# Side-chain changes in a minibinder against a DUF7700 domain

The starting design is an 83-residue helical minibinder directed at a DUF7700 domain-containing protein from a Planctomycetaceae bacterium. All structures and effects described here come from computation, and none has been measured.

Target sequence: MIVKEINIGGATFRIEYRTAEEDFGPAIRVFADVNGEARQVLRFDCFADDPHYHYDPTGVNKMFHLDEMTMGCPLEFSLAQIASKTQAMIEKAGFGNTAANINQEQITARVDEIRDLVEQVTEETKAEAAAG

Starting binder sequence: QIDISVEEFVNLVVQYKGGKLKDPAYFRKVALKAIHDFDFMDKVIAELEKRAKKKKGKEKKAYEKAVMFAKDSRDIVAIDGFQ

Predicted structure:
């Protein structure tokens, strides 16, 4: 399984392409320092059949389902949210002290690097599947 | 300012989630307006939930998907400020 990471503005964006019997697509997990530990604070699952994103201050894994009719392409929706609202979403997820250490301006400025990694992981994952 | 009734929009959402929507461009235009009108969407959600309780099998799944669509669309706009 191909996984790539990039650290921007105090957050680590971990990218993989998920395959399962029921669904597939790129996933972007957002990690940040929560009381000295790297914890997943957001996750964007840009799947073909059931795209959704998660954030949850209590660990109960609250989920929001995306619909292409109103929200557009799941990946572009997720990148737009990352580019404009990563800090705010981390705060709303209940990680206020963590959110204070996130530099949204740096994330906004470098979101195209995240997009590039998603494309790389996607292409590399598909190339491995074709070769094997 | 939405030009169609709650009942008309409910019917379109169910058609969409049941795979029977005939005019996707029209529905998109109306839906983008609707999801920003929280009072309208509350009424849409209530009507969808009411109808879902009366349905069985495949038809019930279409109504359940419609409820999820309506709730998630409203919550995404209200909480995260989409569009």
């Amino acid at each position: 399984m191909i996984v790539k990471e990039i650290n921007i503005g105090g957050a680590t964006f971990r990218i993989e392409y998920r395959t399962a019997e029921e669904d597939f697509g790129p996933a972007i997990r957002v990690f940040a320092d929560v009381n000295g530990e790297a914890r997943q604070v957001l996750r964007f699952d840009c799947f073909a059949d059931d795209p959704h994103y998660h954030y949850d201050p209590t660990g109960v894994n609250k989920m929001f389902h995306l619909d292409e009719m109103t929200m557009g392409c799941p990946l572009e929706f997720s990148l737009a949210q990352i580019a404009s609202k990563t800090q705010a979403m981390i705060e709303k997820a209940g990680f206020g002290n963590t959110a204070a250490n996130i530099n949204q301006e740096q994330i906004t400025a470098r979101v195209d690097e995240i997009r590039d990694l998603v494309e790389q992981v996607t292409e590399e994952t598909k190339a491995e599947a074709a070769a094997g | 300012q939405i030009d169609i009734s709650v009942e008309e929009f409910v019917n379109l959402v169910v058609q969409y989630k049941g795979g029977k929507l005939k005019d996707p461009a029209y529905f998109r235009k109306v839906a983008l307006k609707a999801i920003h009108d929280f009072d309208f969407m509350d009424k849409v959600i209530a009507e969808l939930e009411k109808r879902a309780k009366k349905k069985k099998g495949k038809e019930k799944k279409a109504y359940e998907k419609a409820v999820m669509f309506a709730k998630d669309s409203r919550d995404i706009v209200a909480i995260d400020g989409f569009q």

The binder's first two helices surround target Asp67, Met69 and Thr70. Binder Tyr16 and Lys17 engage Asp67, Phe27 and Arg28 lie against Met69, and Leu32 and Ile35 rest on Thr70. The fourth helix runs past target His65 and Phe64 to Tyr53 and Tyr55, which form hydrogen bonds with binder Asp80. Binder Ile76 and Phe82 both contact target Met71 and Phe77. Every change below is made in the binder, on the best design so far.

Design 1. Tyr16→Val with Pro24→Tyr is predicted to be deleterious. In helix 1, Val16 still touches target Met69 but has no hydroxyl to maintain the hydrogen bond to target Asp67. Tyr24 gains packing on Met69 from helix 2, while binder Ile35 loses target Thr70. The added packing apparently does not offset these losses.

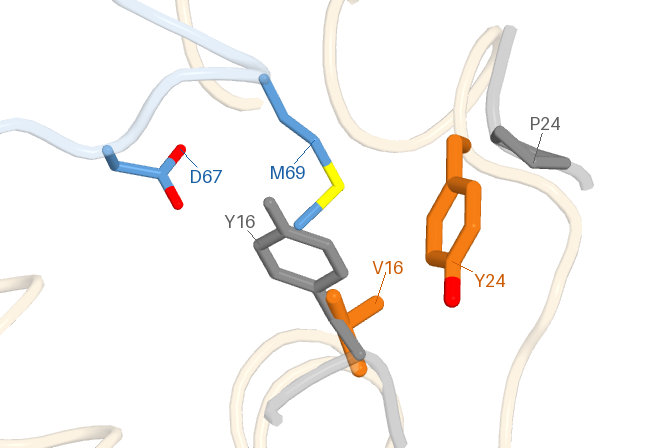
Tyr16→Val and Pro24→Tyr beside target Asp67 and Met69; in the close-ups, old side chains are gray, new ones orange and target residues blue. Here and below, any dashes link polar atoms that lie close in one sampled model; only those that persist from model to model count as bonds in the text.

Design 2. With Tyr16→Gln and Leu32→Arg, the binder is predicted to bind more weakly. Arg32 rests on target Thr70 as the leucine did, and neighbouring contacts shift. Gln16, although polar, keeps only the contact with target Met69, which suggests that bonding to target Asp67 takes the reach of tyrosine.

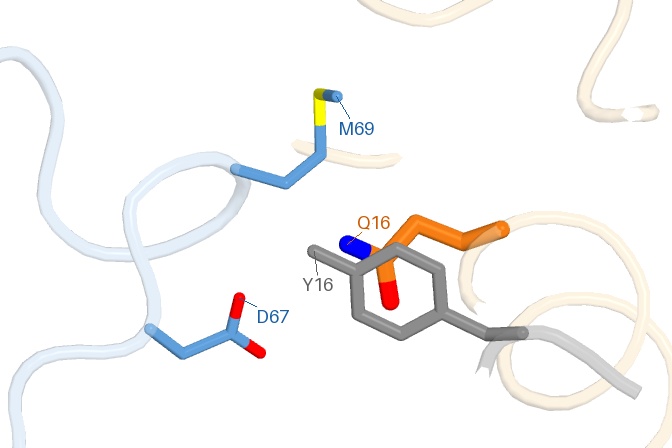
Tyr16→Gln with target Asp67 and Met69.

Design 3. Pro24→Ala and Ile35→Asn are introduced together, and the modelled interface deteriorates sharply. Position 24 only grazes target Met69 before and after. Asn35 makes no consistent target contact, and binder Leu32 also leaves target Thr70. Removing this nonpolar cover from the threonine probably outweighs small packing gains elsewhere.

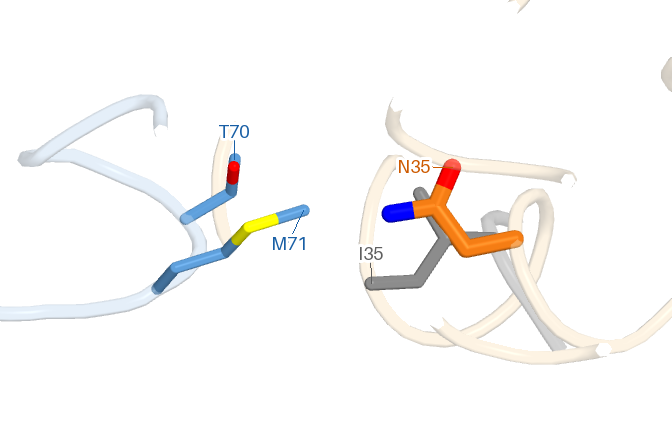
Ile35→Asn with target Thr70 and Met71.

Design 4. The pair Phe27→Val and Ser73→Tyr is predicted to be strongly deleterious, and the binder can no longer be placed reliably. Phe27 previously lay on target Met69, a good partner for an aromatic ring, while Ser73 in helix 4 just reached target Thr70 and Met71. Lost packing at 27 or a poorly accommodated ring at 73 could be responsible.

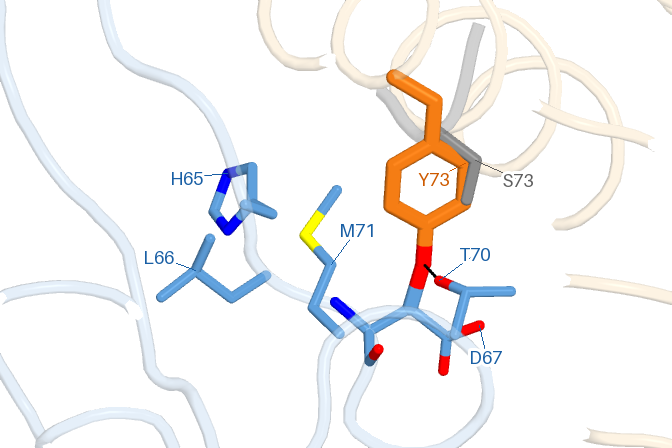
Ser73→Tyr with target His65, Asp67, Thr70 and Met71.

Design 5. Asp75→Glu and Asp80→Glu lengthen two acidic side chains in helix 4, and the modelled interface improves. Glu75 remains against target Phe64. Glu80 retains the hydrogen bonds to target Tyr53 and Tyr55 and the backbone bond to target Lys85, adds a hydrogen bond to target Gln81, and packs on Tyr53 and Gln81. The extra methylene seems to let the carboxylate reach more donors, although the two changes are not separated. Both are carried forward as the best design so far.

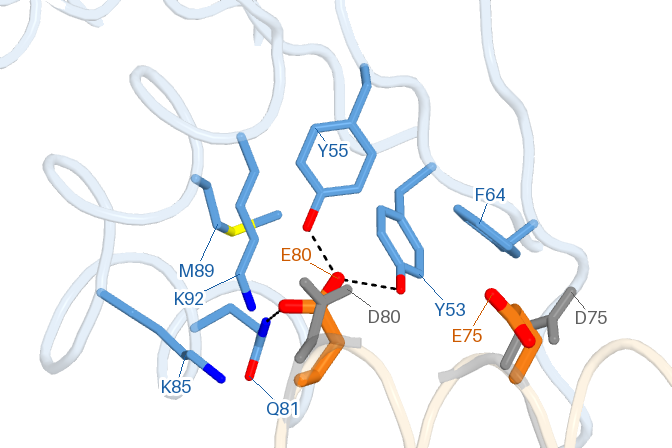
Asp80→Glu and Asp75→Glu with target Tyr53, Tyr55, Phe64, Gln81 and Lys85.

Design 6. After Ile76→Trp and Glu80→Leu, predicted binding is much weaker. Leu80 cannot accept side-chain hydrogen bonds and keeps only a marginal contact with target Lys85. Trp76 reaches target Met89 but gives up target Phe64, as does binder Ile79. Both the lost polar network and the bulkier ring may contribute.

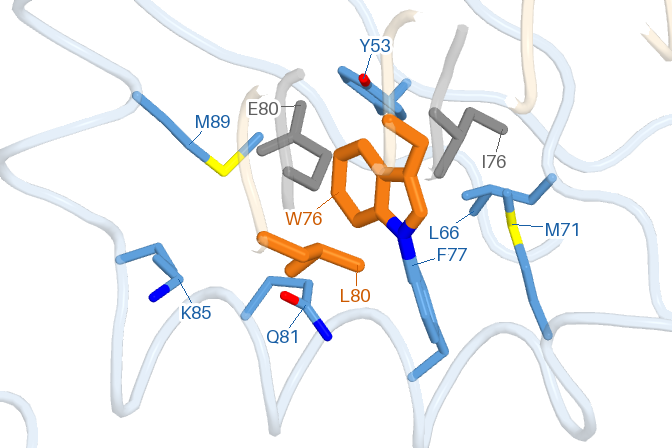
Ile76→Trp and Glu80→Leu with target Tyr53, Met71, Phe77, Gln81 and Lys85.

Design 7. Combining Ile79→Met with Gly81→Asn weakens predicted binding. Met79 packs on target Tyr55, Met89 and Lys92, but loses the isoleucine's contact with target Phe64 and its backbone hydrogen bond to Lys92. In the terminal loop, Asn81 is as peripheral as the glycine was, and binder Glu80 stops packing on target Gln81. The flexible methionine may seat the helix end less well.

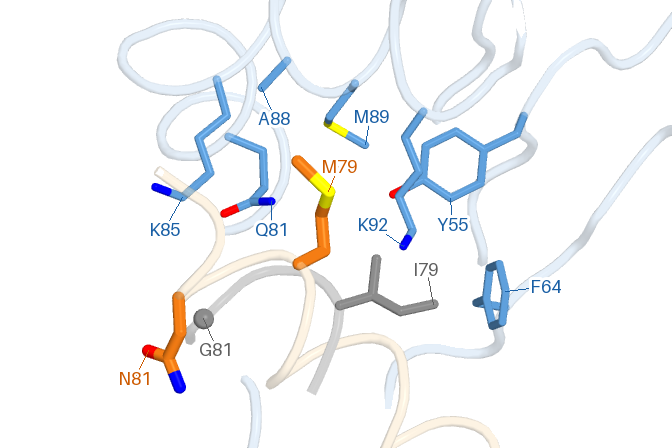
Ile79→Met and Gly81→Asn with target Tyr55, Phe64, Lys85, Met89 and Lys92.

Design 8. Arg28→Lys together with Ile35→Asn is predicted to be deleterious. Lys28 preserves the charge and the packing on target Met69, but not the hydrogen bonds to the backbone of target Glu68 and Met69, for which arginine's broad guanidinium group is probably better suited. Asn35 again largely withdraws from target Thr70.

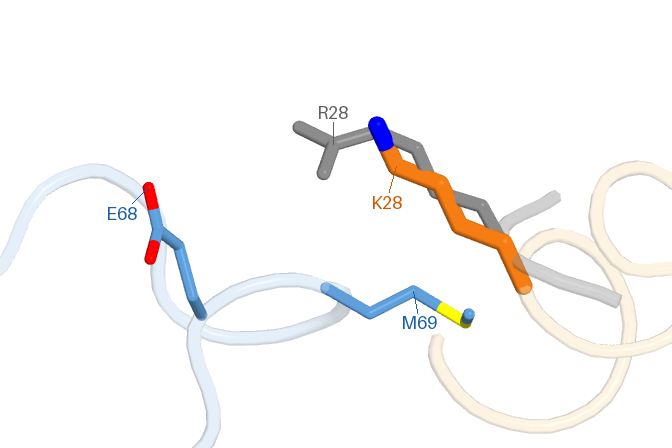
Arg28→Lys with target Glu68 and Met69.

Design 9. Phe69→Ser and Glu80→Gln cause a large deterioration, leaving no dependable model of the complex. Binder Phe69 had covered target Asp67 and Thr70 from helix 4, which serine is likely too small to do. Glutamine matches glutamate in length but lacks its charge, so it may be a poorer partner for the target's tyrosine hydroxyls.

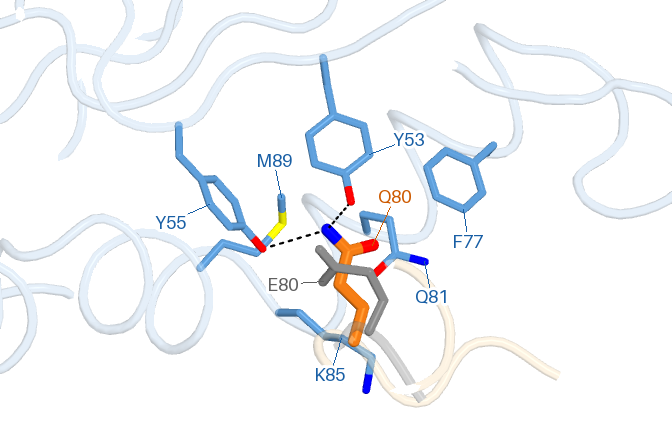
Glu80→Gln with target Tyr53, Tyr55, Gln81 and Lys85.

Design 10. Ala31→Phe accompanied by Glu80→Gln is predicted to be strongly deleterious, with the binder's position again unresolved. Ala31 in helix 2 only skirted target Thr70, and a ring there may cause crowding. The change shared with design 9 points toward a need for charge at 80, without isolating it.

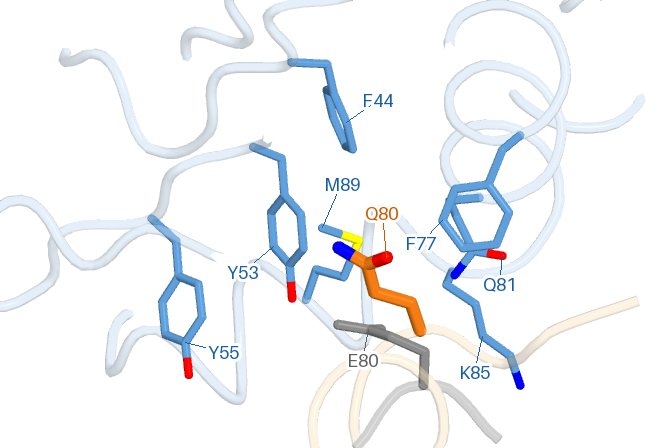
Glu80→Gln with target Phe44, Tyr53, Tyr55, Gln81 and Lys85.

Design 11. When Ile79→Leu is paired with Phe82→Gln, the binder is predicted to bind far more weakly. Leu79 keeps the isoleucine's contacts and adds target Tyr55. Gln82, however, abandons target Met71 and Phe77, and binder Glu80 stops packing on target Tyr53. Taking the loop's aromatic ring off that hydrophobic patch is the likelier cause.

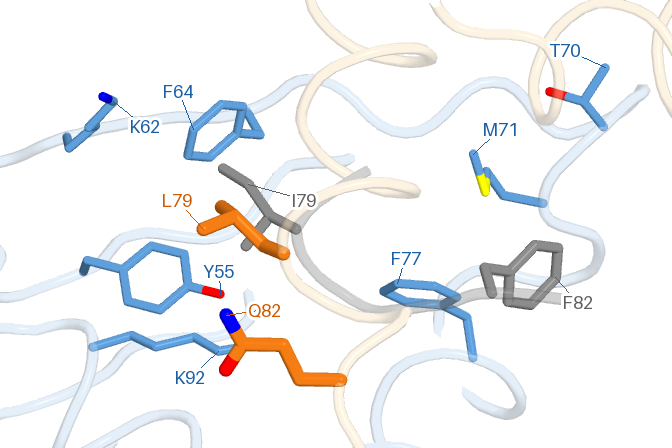
Ile79→Leu and Phe82→Gln with target Tyr55, Phe64, Met71, Phe77 and Lys92.

Design 12. Val6→Ile and Ala25→Glu are predicted to be roughly neutral. These positions, in helices 1 and 2, have no lasting contact with the target in either form, which fits the outcome. Design 5 remains the best design so far.

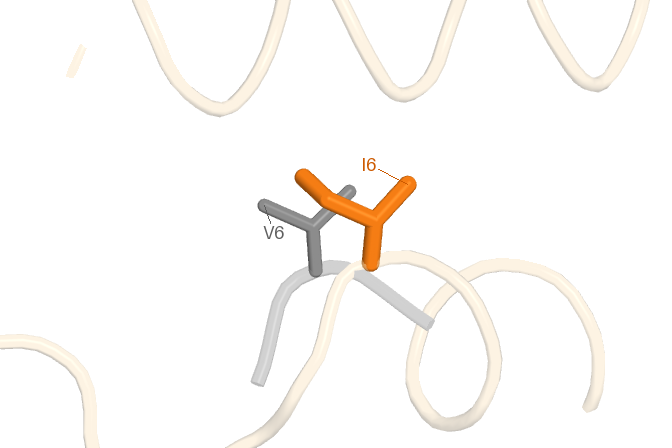
Val6→Ile, with no target residue near enough to be drawn.

Design 13. Asp72→Arg with Ser73→Gln is predicted to be beneficial. Gln73 forms a hydrogen bond with target Thr70 and packs against it, where serine hardly reached. Arg72 stays on target His65 but gives up the aspartate's bond to that residue's backbone and its contact with target Phe64. Binder Ile79 gains target Tyr55, while binder Met68, Phe69 and Ile76 shed some packing. The new bond to Thr70 is a plausible source of the gain, but the charge reversal may also help. Both changes are kept in the new best design so far, in which binder Glu80 also forms a salt bridge with target Lys85.

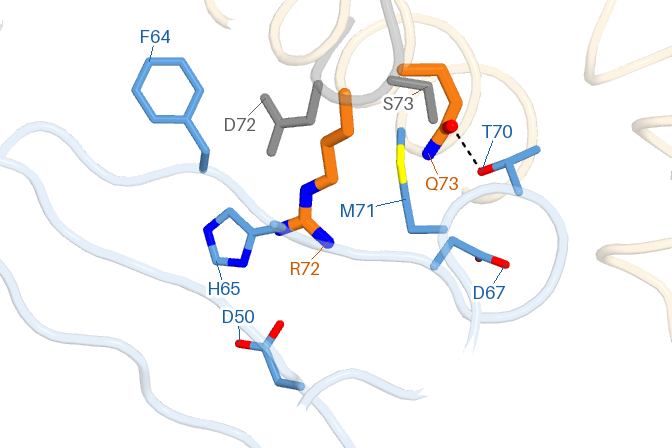
Ser73→Gln and Asp72→Arg with target Asp50, Phe64, His65, Asp67 and Thr70.

Design 14. With Ile35→Thr and Ile79→Asp, the modelled interface deteriorates. Asp79 gains a salt bridge with target Lys92 and hydrogen bonds to target Tyr53 and Tyr55, but binder Glu80 loses its bonds to those same tyrosines. The neighbouring carboxylates appear to compete for partners. Thr35 meanwhile fails to keep the contact with target Thr70.

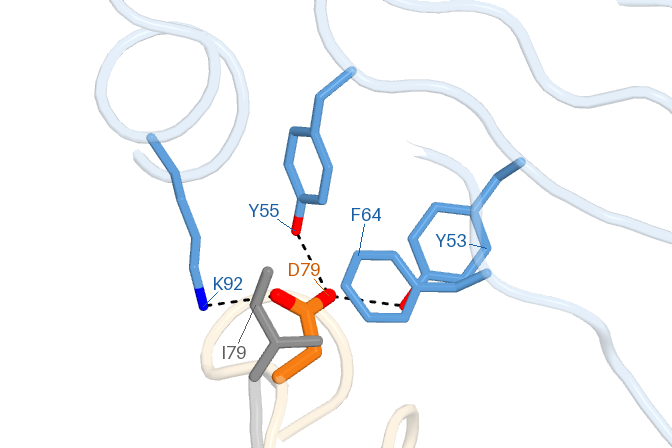
Ile79→Asp with target Tyr53, Tyr55, Phe64 and Lys92.

Design 15. Arg72→Asp and Glu80→Asp restore two starting residues, and predicted binding becomes much weaker. Asp80 still bonds to target Tyr53 and Tyr55 but loses the hydrogen bond to target Gln81 and the salt bridge with target Lys85, presumably because it is shorter. Asp72 touches target His65 without regaining its backbone bond, and binder Gln73 no longer packs on target Thr70. Gln73 and Glu75 therefore do not sustain the predicted gains by themselves.

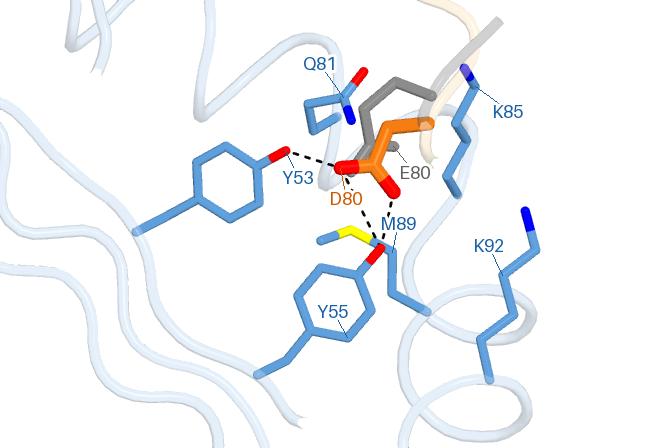
Glu80→Asp with target Tyr53, Tyr55, Gln81 and Lys85.

Design 16. The changes Ile79→Trp and Glu80→Trp are predicted to be highly deleterious. Trp79 keeps the earlier contacts and extends to target Lys62, which also gains a salt bridge with binder Glu75. Trp80 lies on target Lys85 and Met89 but makes none of the glutamate's polar bonds. Greater surface coverage seems a poor substitute for them.

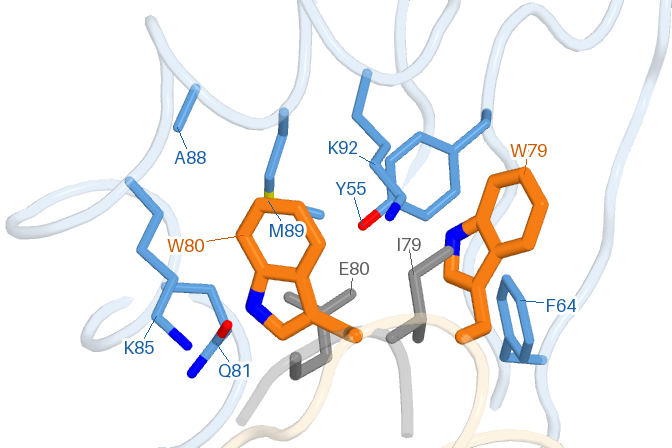
Glu80→Trp and Ile79→Trp with target Tyr55, Phe64, Lys85, Met89 and Lys92.

Design 17. Following Arg28→Tyr and Arg72→Ile, the modelled interface deteriorates severely and no binding arrangement can be trusted. The arginines had bonded to the backbone of target Met69 and packed on target His65, respectively. Neither replacement offers a long, flexible hydrogen-bond donor, but their separate effects are unknown.

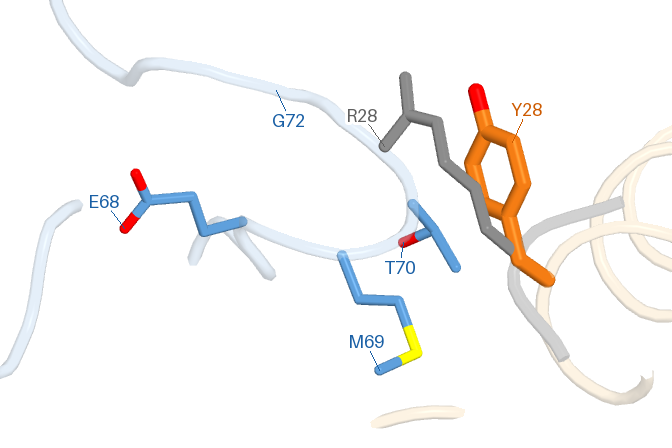
Arg28→Tyr with target Glu68, Met69 and Thr70.

Design 18. Arg28→Phe plus Glu80→His is predicted to be strongly deleterious, and the binder's placement is uncertain. Phenylalanine has no side-chain donor for the backbone of target Met69, and histidine lacks the negative charge that paired with target Lys85. Polar anchoring is probably weakened on both sides of the interface.

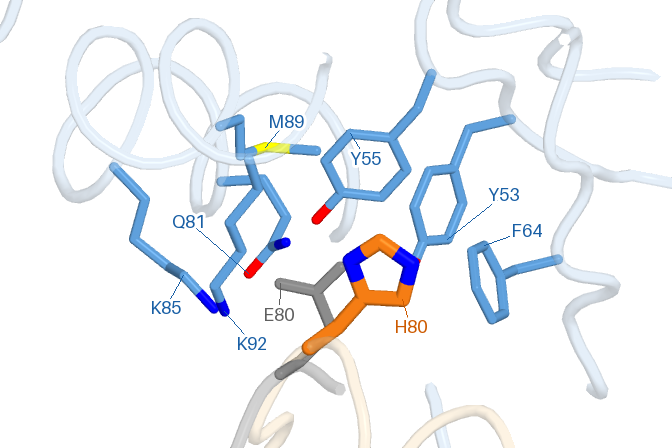
Glu80→His, overlaid on the earlier design's pose, with target Tyr53, Tyr55, Gln81 and Lys85.

Design 19. The binder carrying Arg72→Asn and Glu80→Leu is predicted to bind far more weakly. Asn72 preserves the contact with target His65. Leu80 packs on target Phe77, Gln81, Lys85 and Met89 and keeps the backbone bond to Lys85, yet the side-chain hydrogen bonds and salt bridge disappear. As in design 16, nonpolar packing does not appear to replace the carboxylate.

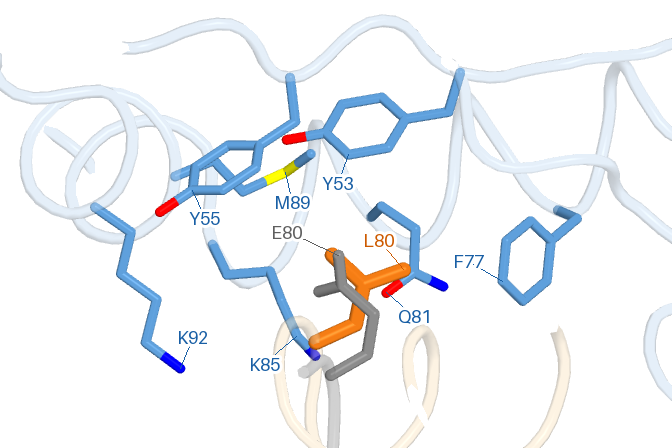
Glu80→Leu with target Tyr53, Tyr55, Phe77, Gln81, Lys85 and Met89.

Design 13 is the best overall. It carries Asp72→Arg, Ser73→Gln, Asp75→Glu and Asp80→Glu, all in helix 4. Its interface is modelled with confidence, and it is predicted to bind much more tightly than the starting design.

Final binder sequence: QIDISVEEFVNLVVQYKGGKLKDPAYFRKVALKAIHDFDFMDKVIAELEKRAKKKKGKEKKAYEKAVMFAKRQREIVAIEGFQ

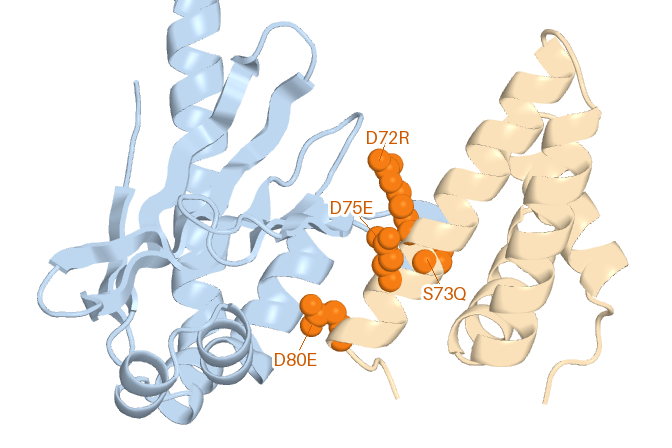
The final complex, with the target pale blue, the binder pale orange and side chains that differ from the start as orange spheres.

Because all changes come in pairs, preferences at individual positions are inferences. The predictions most consistently favor glutamate at binder position 80, where a long acidic side chain reaches target Tyr53, Tyr55, Gln81 and Lys85. Around it they favor hydrophobic residues: Ile76 and Ile79 against target Phe64, and Phe82 on target Met71 and Phe77. The remaining contacts of helix 4 come from Phe69 on target Asp67, Arg72 on target His65, Gln73 bonded to target Thr70, and Glu75 on target Phe64.

On the other side of the interface, the predictions favor keeping binder Tyr16 and Arg28 as hydrogen-bond donors to target Asp67 and the Met69 backbone, with Phe27 on Met69 and nonpolar Ile35 on Thr70. They disfavor shortening or neutralizing the acid at binder position 80, placing a competing acid at 79, putting polar residues at 35 or 82, and trading established hydrogen bonds for hydrophobic bulk.